# A nanobody interface with a Microbacteriaceae Fe-S oxidoreductase

The surface covered by the nanobody on this Microbacteriaceae Fe-S oxidoreductase consists of an alanine-rich helix face, neighbouring loops and valine-rich strands. All structures and binding outcomes described here are computational predictions rather than measurements.

Target sequence, possibly one domain of the protein: MQLGTRWAAGAEPPARLTPEFIAQLRAVEADLPPDEEGIAQWTLTWLDGRPVAELDTGVIVTLDHTGGVVVRHDDEDEFG

Starting nanobody: QVQLQESGGGLVQPGGSLRLSCAASGFNYPGVVLNWVRQAPGEGREWVSSILVSTDDTYYADSVKGRFTIARDNVKNTLYLLMDSLKSDDTAVYYCARRVVSYSGGYASETSWGQGTQVTVSS

Modelled complex:
């Protein structure tokens, strides 16, 4: 996989994201503490054609197998 | 507890208008996205529109842009979908959905769905 595109939370996200996906990115940004807004960075990568946006805080926005938007946190697996 | 109830569906002629409502609690979190999603017979669910509670920014699928308007009333805890210039392709069950992401909840996301309301255009 190529290195993904990065941008600051609150800034214009990369082209080619659907409006539904962008709405969820904005919702995650809206719940950030004010001192994280504009500092935390999104990294966009693509997995099997699905966008995967990960914020430096560990939040991940992506699509499920039906194409619906899902949000999860990047937790370590050893504590399940 | 979040419970979602859609209403306002019905039979309309092509070119007609309809307003859907979704009653729900808990609209006031900044990380809430309120959504309309539809499902036509024999098809998967199709996202229609979203509104971001924190900013009231609105988002639309290309298939409905310029014809549908999403809005909310924070006092009544009600989400609306104003549908104009309806086409036969808009025939579907329409669901409202509420997605929450919260720092205090460890970034757990939760989606709640309504039971749906039928919209039938023409014939």
């Amino acid at each position: 996989m190529q290195l993904g595109t990065r941008w600051a939370a609150g800034a214009e996200p990369p082209a080619r994201l659907t409006p539904e996906f962008i709405a969820q990115l904005r919702a995650v940004e809206a719940d950030l503490p004010p001192d994280e807004e504009g500092i935390a960075q999104w990294t966009l990568t693509w997995l099997d054609g699905r966008p995967v946006a990960e914020l430096d805080t560990g939040v991940i926005v992506t699509l499920d197998h039906t194409g619906g938007v899902v949000v999860r946190h990047d937790d370590e697996d050893e504590f399940g | 507890q979040v419970q979602l109830q859609e209403s306002g569906g019905g039979l309309v002629q092509p070119g007609g208008s309809l307003r859907l409502s979704c009653a729900a609690s808990g609209f006031n979190y900044p990380g809430v996205v309120l959504n309309w999603v539809r499902q036509a017979p024999g098809e998967g669910r199709e996202w229609v529109s979203s509104i971001l509670v924190s900013t009231d920014d609105t988002y639309y699928a290309d298939s409905v842009k310029g014809r549908f308007t999403i809005a909310r009333d924070n006092v009544k805890n009600t989400l609306y979908l104003l549908m104009d210039s309806l086409k036969s392709d808009d025939t579907a069950v329409y669901y409202c959905a509420r997605r929450v992401v919260s720092y205090s909840g460890g970034y757990a996301s939760e989606t709640s769905w309504g039971q749906g309301t039928q919209v039938t255009v023409s014939s």

Numbering is sequential along each chain, without an antibody scheme, and residues belong to the nanobody unless labelled as the target's. Each step modifies the parent, the best design so far.

## CDR1 and CDR3 along the helix and strands

Step 1 makes G31V/Y103N. G31 in CDR1 grazes target A27 and D31, while Y103 in CDR3 rests against target D31, L32 and P33, its backbone hydrogen-bonding to the aspartate. The pair is predicted to be harmful. No reliable binding pose emerges, so contacts cannot apportion the blame.

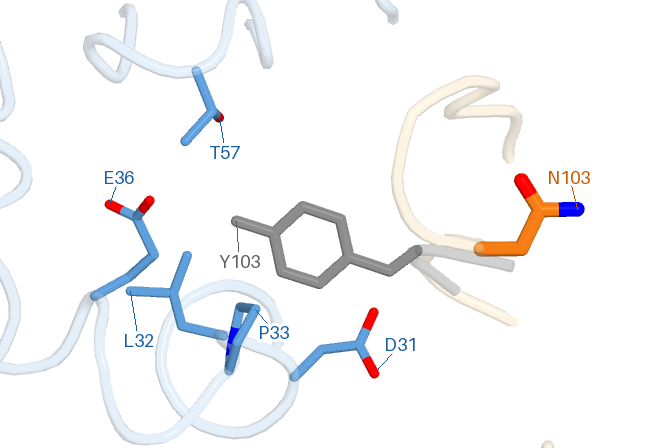
Y103N, with the old side chain gray and the new one orange, beside target D31, L32 and P33 in blue. Each close-up shows one of several predicted models, with close polar atoms joined by dashes; a bond that most other predictions lack is treated as absent in the text.

Step 2 makes V33I/D57T. V33 lightly touches target A23, Q24 and A27, and D57 in CDR2 has no persistent partner. The substitutions are predicted to be harmless but bring no gain, so the parent stays. I33 sits against both target alanines, suggesting room for an extra methyl group.

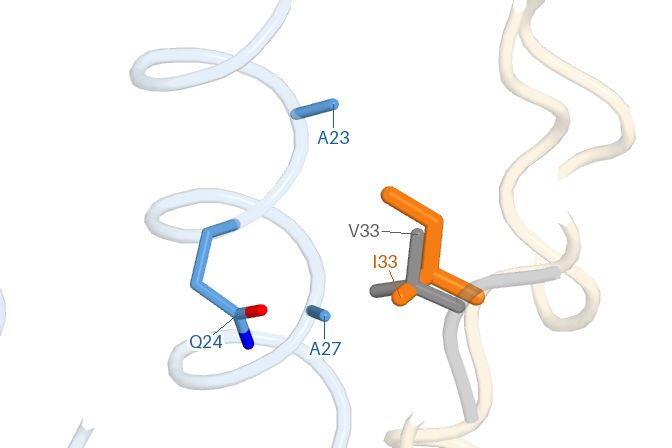
V33I beside target A23, Q24 and A27.

In step 3, S102R/G105A changes a CDR3 serine that brushes target D31 and a glycine without steady contact. This is predicted to stabilize the complex, and the variant becomes the parent. Neither position gains contacts, although L52 now meets target A23. Arginine may complement the aspartate's charge, or alanine may restrain the loop, but the contacts establish neither.

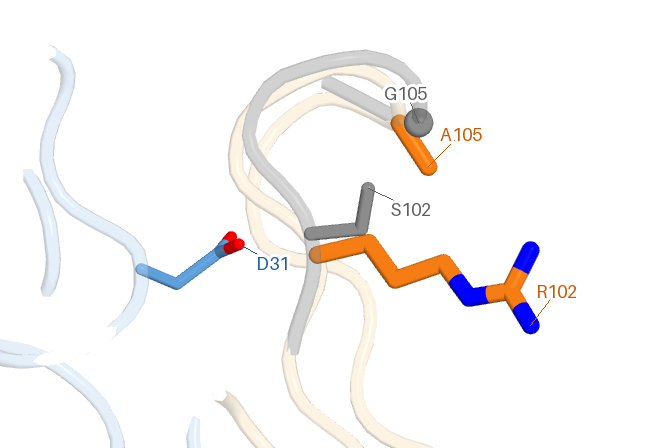
S102R/G105A with target D31.

Step 4 introduces R99P/Y107G. R99 lies against target Q24, and Y107 hydrogen-bonds to target T57 while touching target V59 and H73. The change is predicted to destabilize the complex. The nanobody shifts: P99 meets target V69 and V71, G107 is disengaged, and V100 and R102 form backbone hydrogen bonds with that strand. These bonds apparently fail to offset the lost contacts, including those of P30 with target A30 and Y59 with target P19.

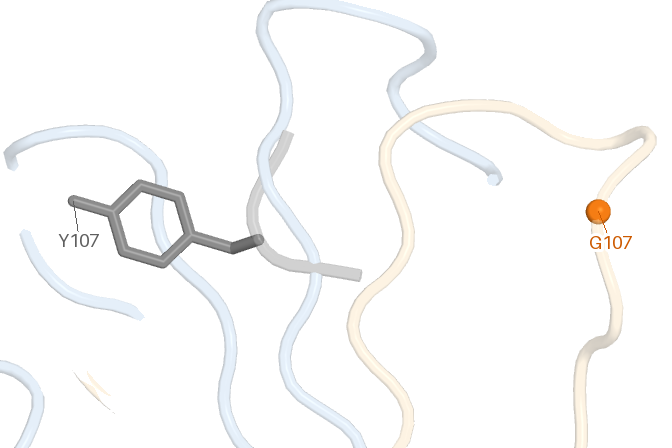
Y107G, with the old binder superimposed on the new pose and no target residue near enough to draw.

## CDR1 and CDR2 on the helix face

Step 5 combines G31L/L52D. G31 skims target A27 and D31, while L52 covers target A23, R26 and A27. The combination is predicted to be severely harmful, and no dependable pose is found. Despite the nearby arginine, burying aspartate against alanines is probably costly, and L31 may add crowding.

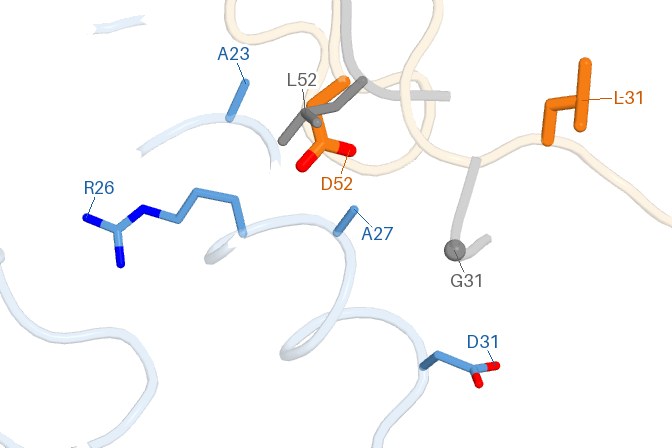
G31L/L52D superimposed on the earlier pose, with target A23, R26, A27 and D31.

Step 6, P30F/G31I, replaces the same glycine and the proline that rests on target A30. It is predicted to destabilize the complex greatly. The nanobody again cannot be placed with confidence. Proline and glycine have unusual backbone preferences, so two bulky replacements may distort CDR1.

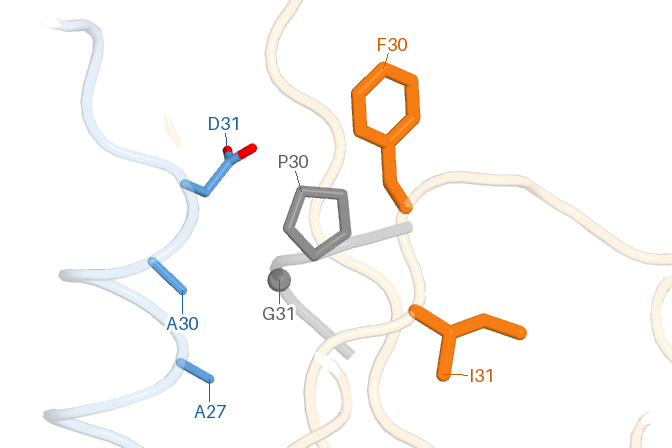
P30F/G31I superimposed on the earlier pose, with target A27, A30 and D31.

Step 7 makes L52I/S54R, altering the leucine over target A23, R26 and A27 and a serine that just reaches target A30. The pair is predicted to be harmful. I52 keeps the same partners, and R54 lies against target A30 and hydrogen-bonds to its backbone. However, P30 loses that alanine and Y107 loses its bond to target T57, so the new contact may come at the expense of existing ones.

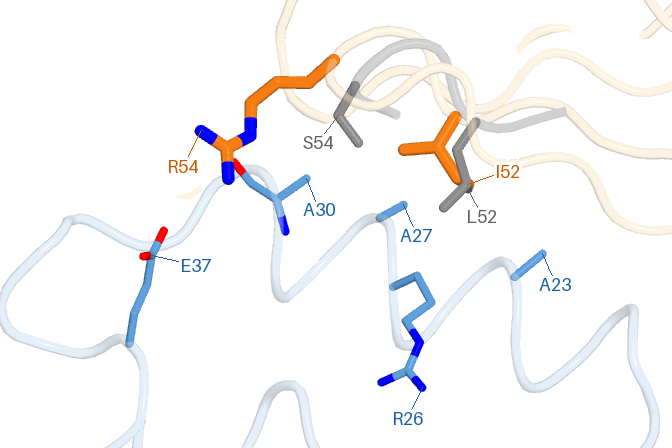
L52I/S54R beside target A23, R26, A27 and A30.

## CDR3 between helix and strands

Step 8 introduces R99Q/V101A, where R99 contacts target Q24 and V101 contacts target V28 and V71. Predicted to be helpful, both substitutions are carried forward. Q99 hydrogen-bonds to target Q24 and the backbone of target V69, A101 settles against target A27 and V28, and the R102 backbone bonds to target H73. Smaller side chains may seat CDR3 better, even though Y107 releases target T57 and V59, and L52 releases target A23.

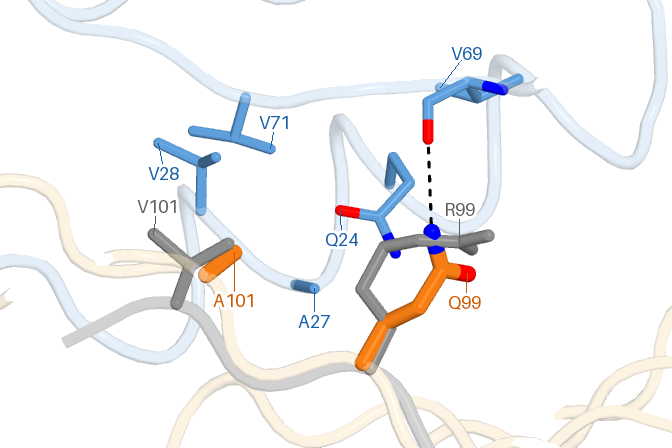
R99Q/V101A among target Q24, A27, V28, V69 and V71.

Step 9 makes Y103A/Y107A. Y103 spans target D31, L32, P33 and T57, whereas Y107 now only grazes target H73. Removing both rings is predicted to be harmless, with no clear benefit, and the parent is retained. A103 keeps the backbone bond to target D31 and contact with target L32, the A107 backbone bonds to target H73, and V33 and Q99 lose some helix packing. Neither ring appears essential in this parent.

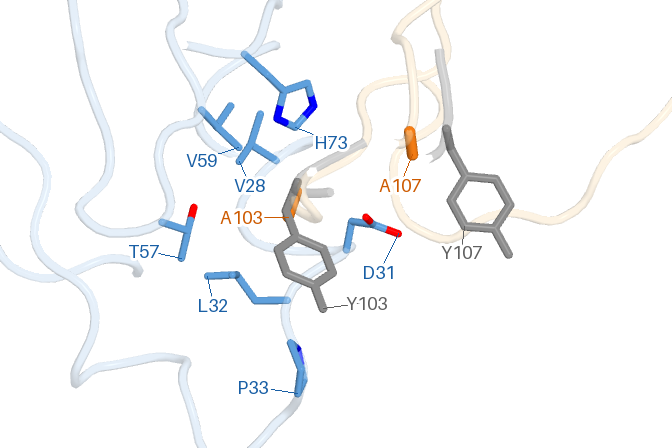
Y103A/Y107A with target D31, L32, P33, T57 and H73.

In step 10, P30R/Y103Q replaces that same Y103 and the proline on target A30. This is predicted to destabilize the complex. R30 hydrogen-bonds to the backbone of target A30, and Q103 holds target D31 and L32. Yet Q99 loses its bond to target Q24 and A101 leaves target A27 and V28, suggesting a less well seated CDR3.

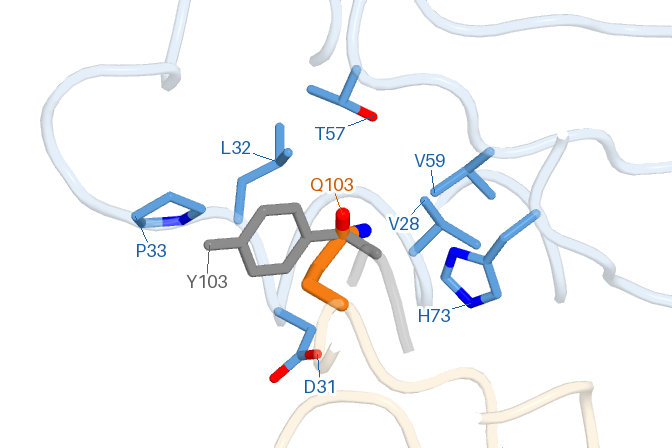
Y103Q beside target D31, L32, P33 and T57.

Step 11 makes S50G/Y103A. S50 in CDR2 marginally contacts target A23, and Y103 again spans target D31, L32, P33 and T57. The pair is predicted to stabilize the complex and gives the new parent. G50 has no lasting contact, while A103 retains target D31 and L32, including the backbone bond. Contacts do not explain the gain, and neither substitution is tested alone.

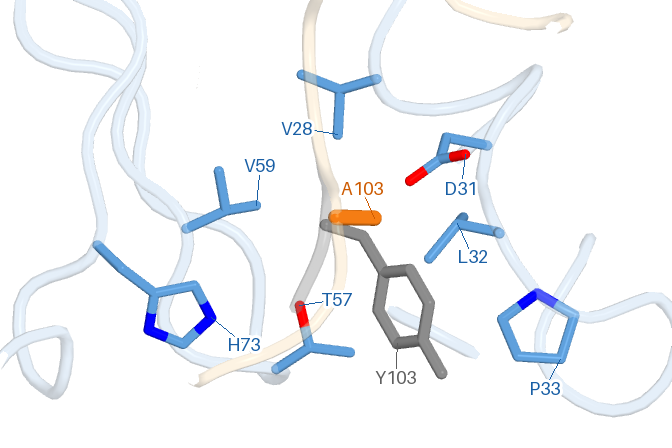
Y103A beside target D31, L32, P33 and T57.

## The helix ends and the neighbouring strand

Step 12 introduces Y59P/R102E. Y59 lies over target P19 and A23, and R102 in this parent forms a salt bridge with target D31. The change is predicted to be very harmful, leaving no credible pose. Glutamate probably repels the aspartate, while proline removes aromatic packing and may disturb the nanobody's backbone.

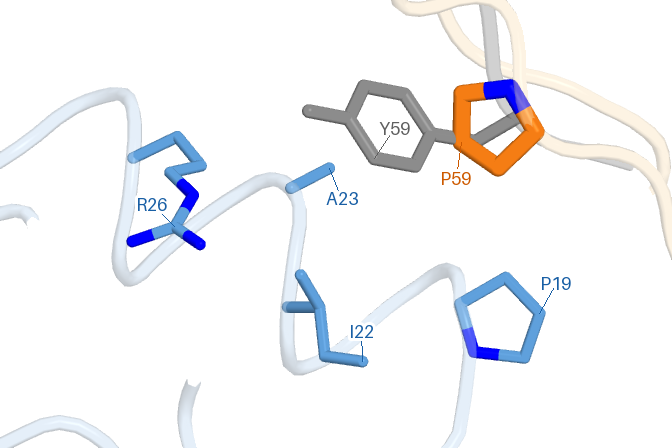
Y59P superimposed on the earlier pose, with target P19, I22, A23 and R26.

Step 13, G31V/G106H, replaces two glycines: G31 skims target A27, A30 and D31, and G106 has no regular partner. It is predicted to destabilize the complex strongly. V31 and R102 press against target D31 and H106 stays unengaged, while P30 loses target A30 and A101 loses target V28. Valine may wedge the loops away from the helix, although histidine could also alter CDR3.

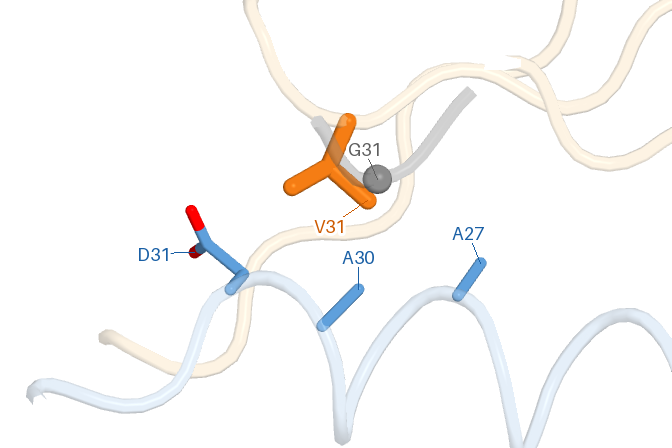
G31V beside target A27, A30 and D31.

Step 14 makes A103L/A105T. A103 holds target D31 and L32, and A105 brushes target H73. The substitutions are predicted to be harmful. L103 moves to target V71, R72 and H73, giving up the backbone bond to target D31, and T105 makes no steady contact. Since tyrosine fits at 103 in earlier parents, loop rearrangement is a likelier cause than size alone.

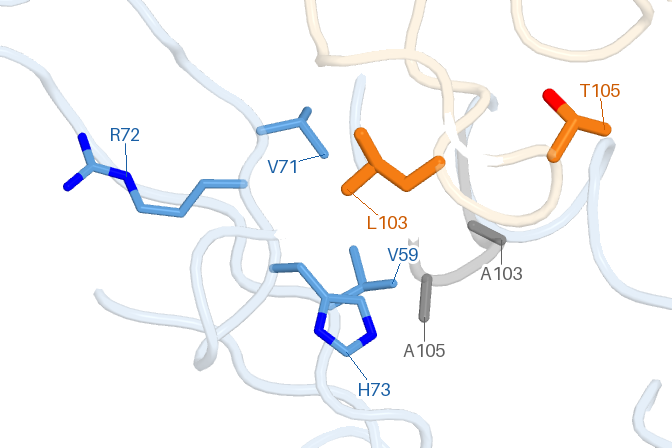
A103L/A105T, with the old binder superimposed on the new pose, beside target V71, R72 and H73.

Step 15 combines G31I/R102K, changing the glycine near target A27, A30 and D31 and the arginine paired with that aspartate. The result is predicted to be highly harmful. I31 finds no stable partner, and K102 scarcely reaches target D31. V32 gains target A27, but P30, V33 and A101 each lose a helix contact. Both a displaced CDR1 and the missing salt bridge may contribute.

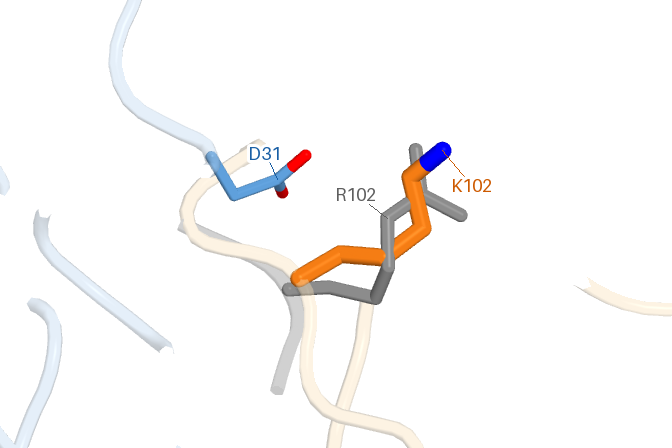
R102K beside target D31.

Step 16 makes A101V/S104T. A101 nestles among target A27, V28 and V71, and S104 lightly touches target D31 and H73. The pair is predicted to destabilize the complex. Both positions keep their partners, but V33 loses target A23, and Q99 loses its packing against target Q24 and its bond to target V69. Consistent with step 8, valine at 101 may hinder the seating of residue 99.

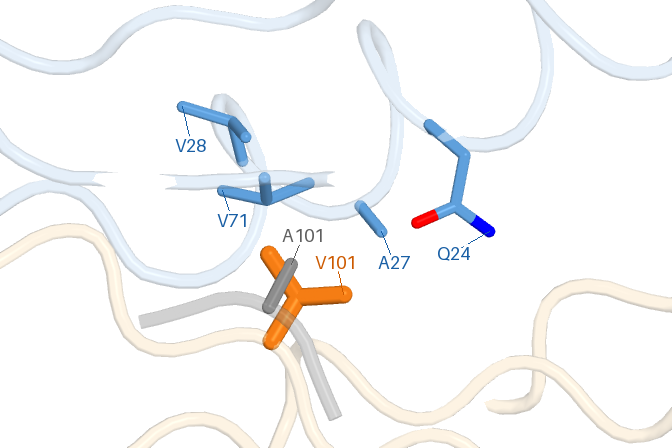
A101V among target Q24, A27, V28 and V71.

## The interface as a whole

The best design is the parent from step 11, carrying S50G/R99Q/V101A/S102R/Y103A/G105A. Its complex is confidently modelled and predicted to be far more stable than the starting one.

Final nanobody: QVQLQESGGGLVQPGGSLRLSCAASGFNYPGVVLNWVRQAPGEGREWVSGILVSTDDTYYADSVKGRFTIARDNVKNTLYLLMDSLKSDDTAVYYCARQVARASAGYASETSWGQGTQVTVSS

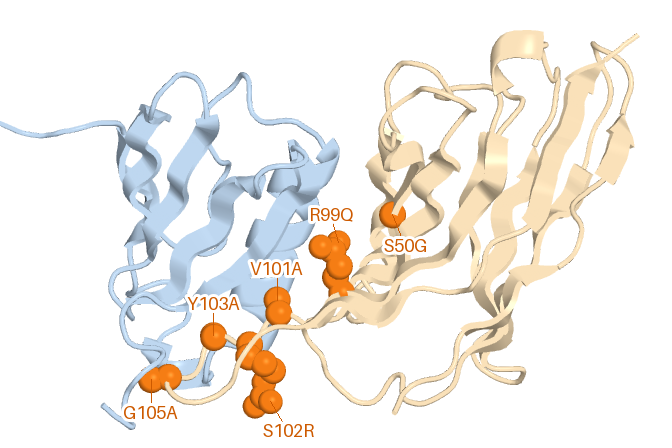
The final complex, with the target pale blue, the nanobody pale orange and side chains that differ from the start as orange spheres.

The predictions favor nonpolar and aromatic cover for the helix: framework W47 on target P19 and E20, Y59 and V33 around target A23, L52 on target R26 and A27, and P30 on target A30. In CDR3, they favor glutamine at 99 to bridge target Q24 and V69, a small side chain at 101, and arginine at 102 opposite target D31, with S109 resting on target V71. At 103, alanine suffices to keep the backbone bond to target D31.

They disfavor larger hydrophobic residues in place of G31, negative charge at 52 or 102, proline at 59 or 99, and new contacts that displace existing helix packing. Because every step pairs two substitutions, these individual preferences remain inferences, with glycine at 31 the most consistently supported.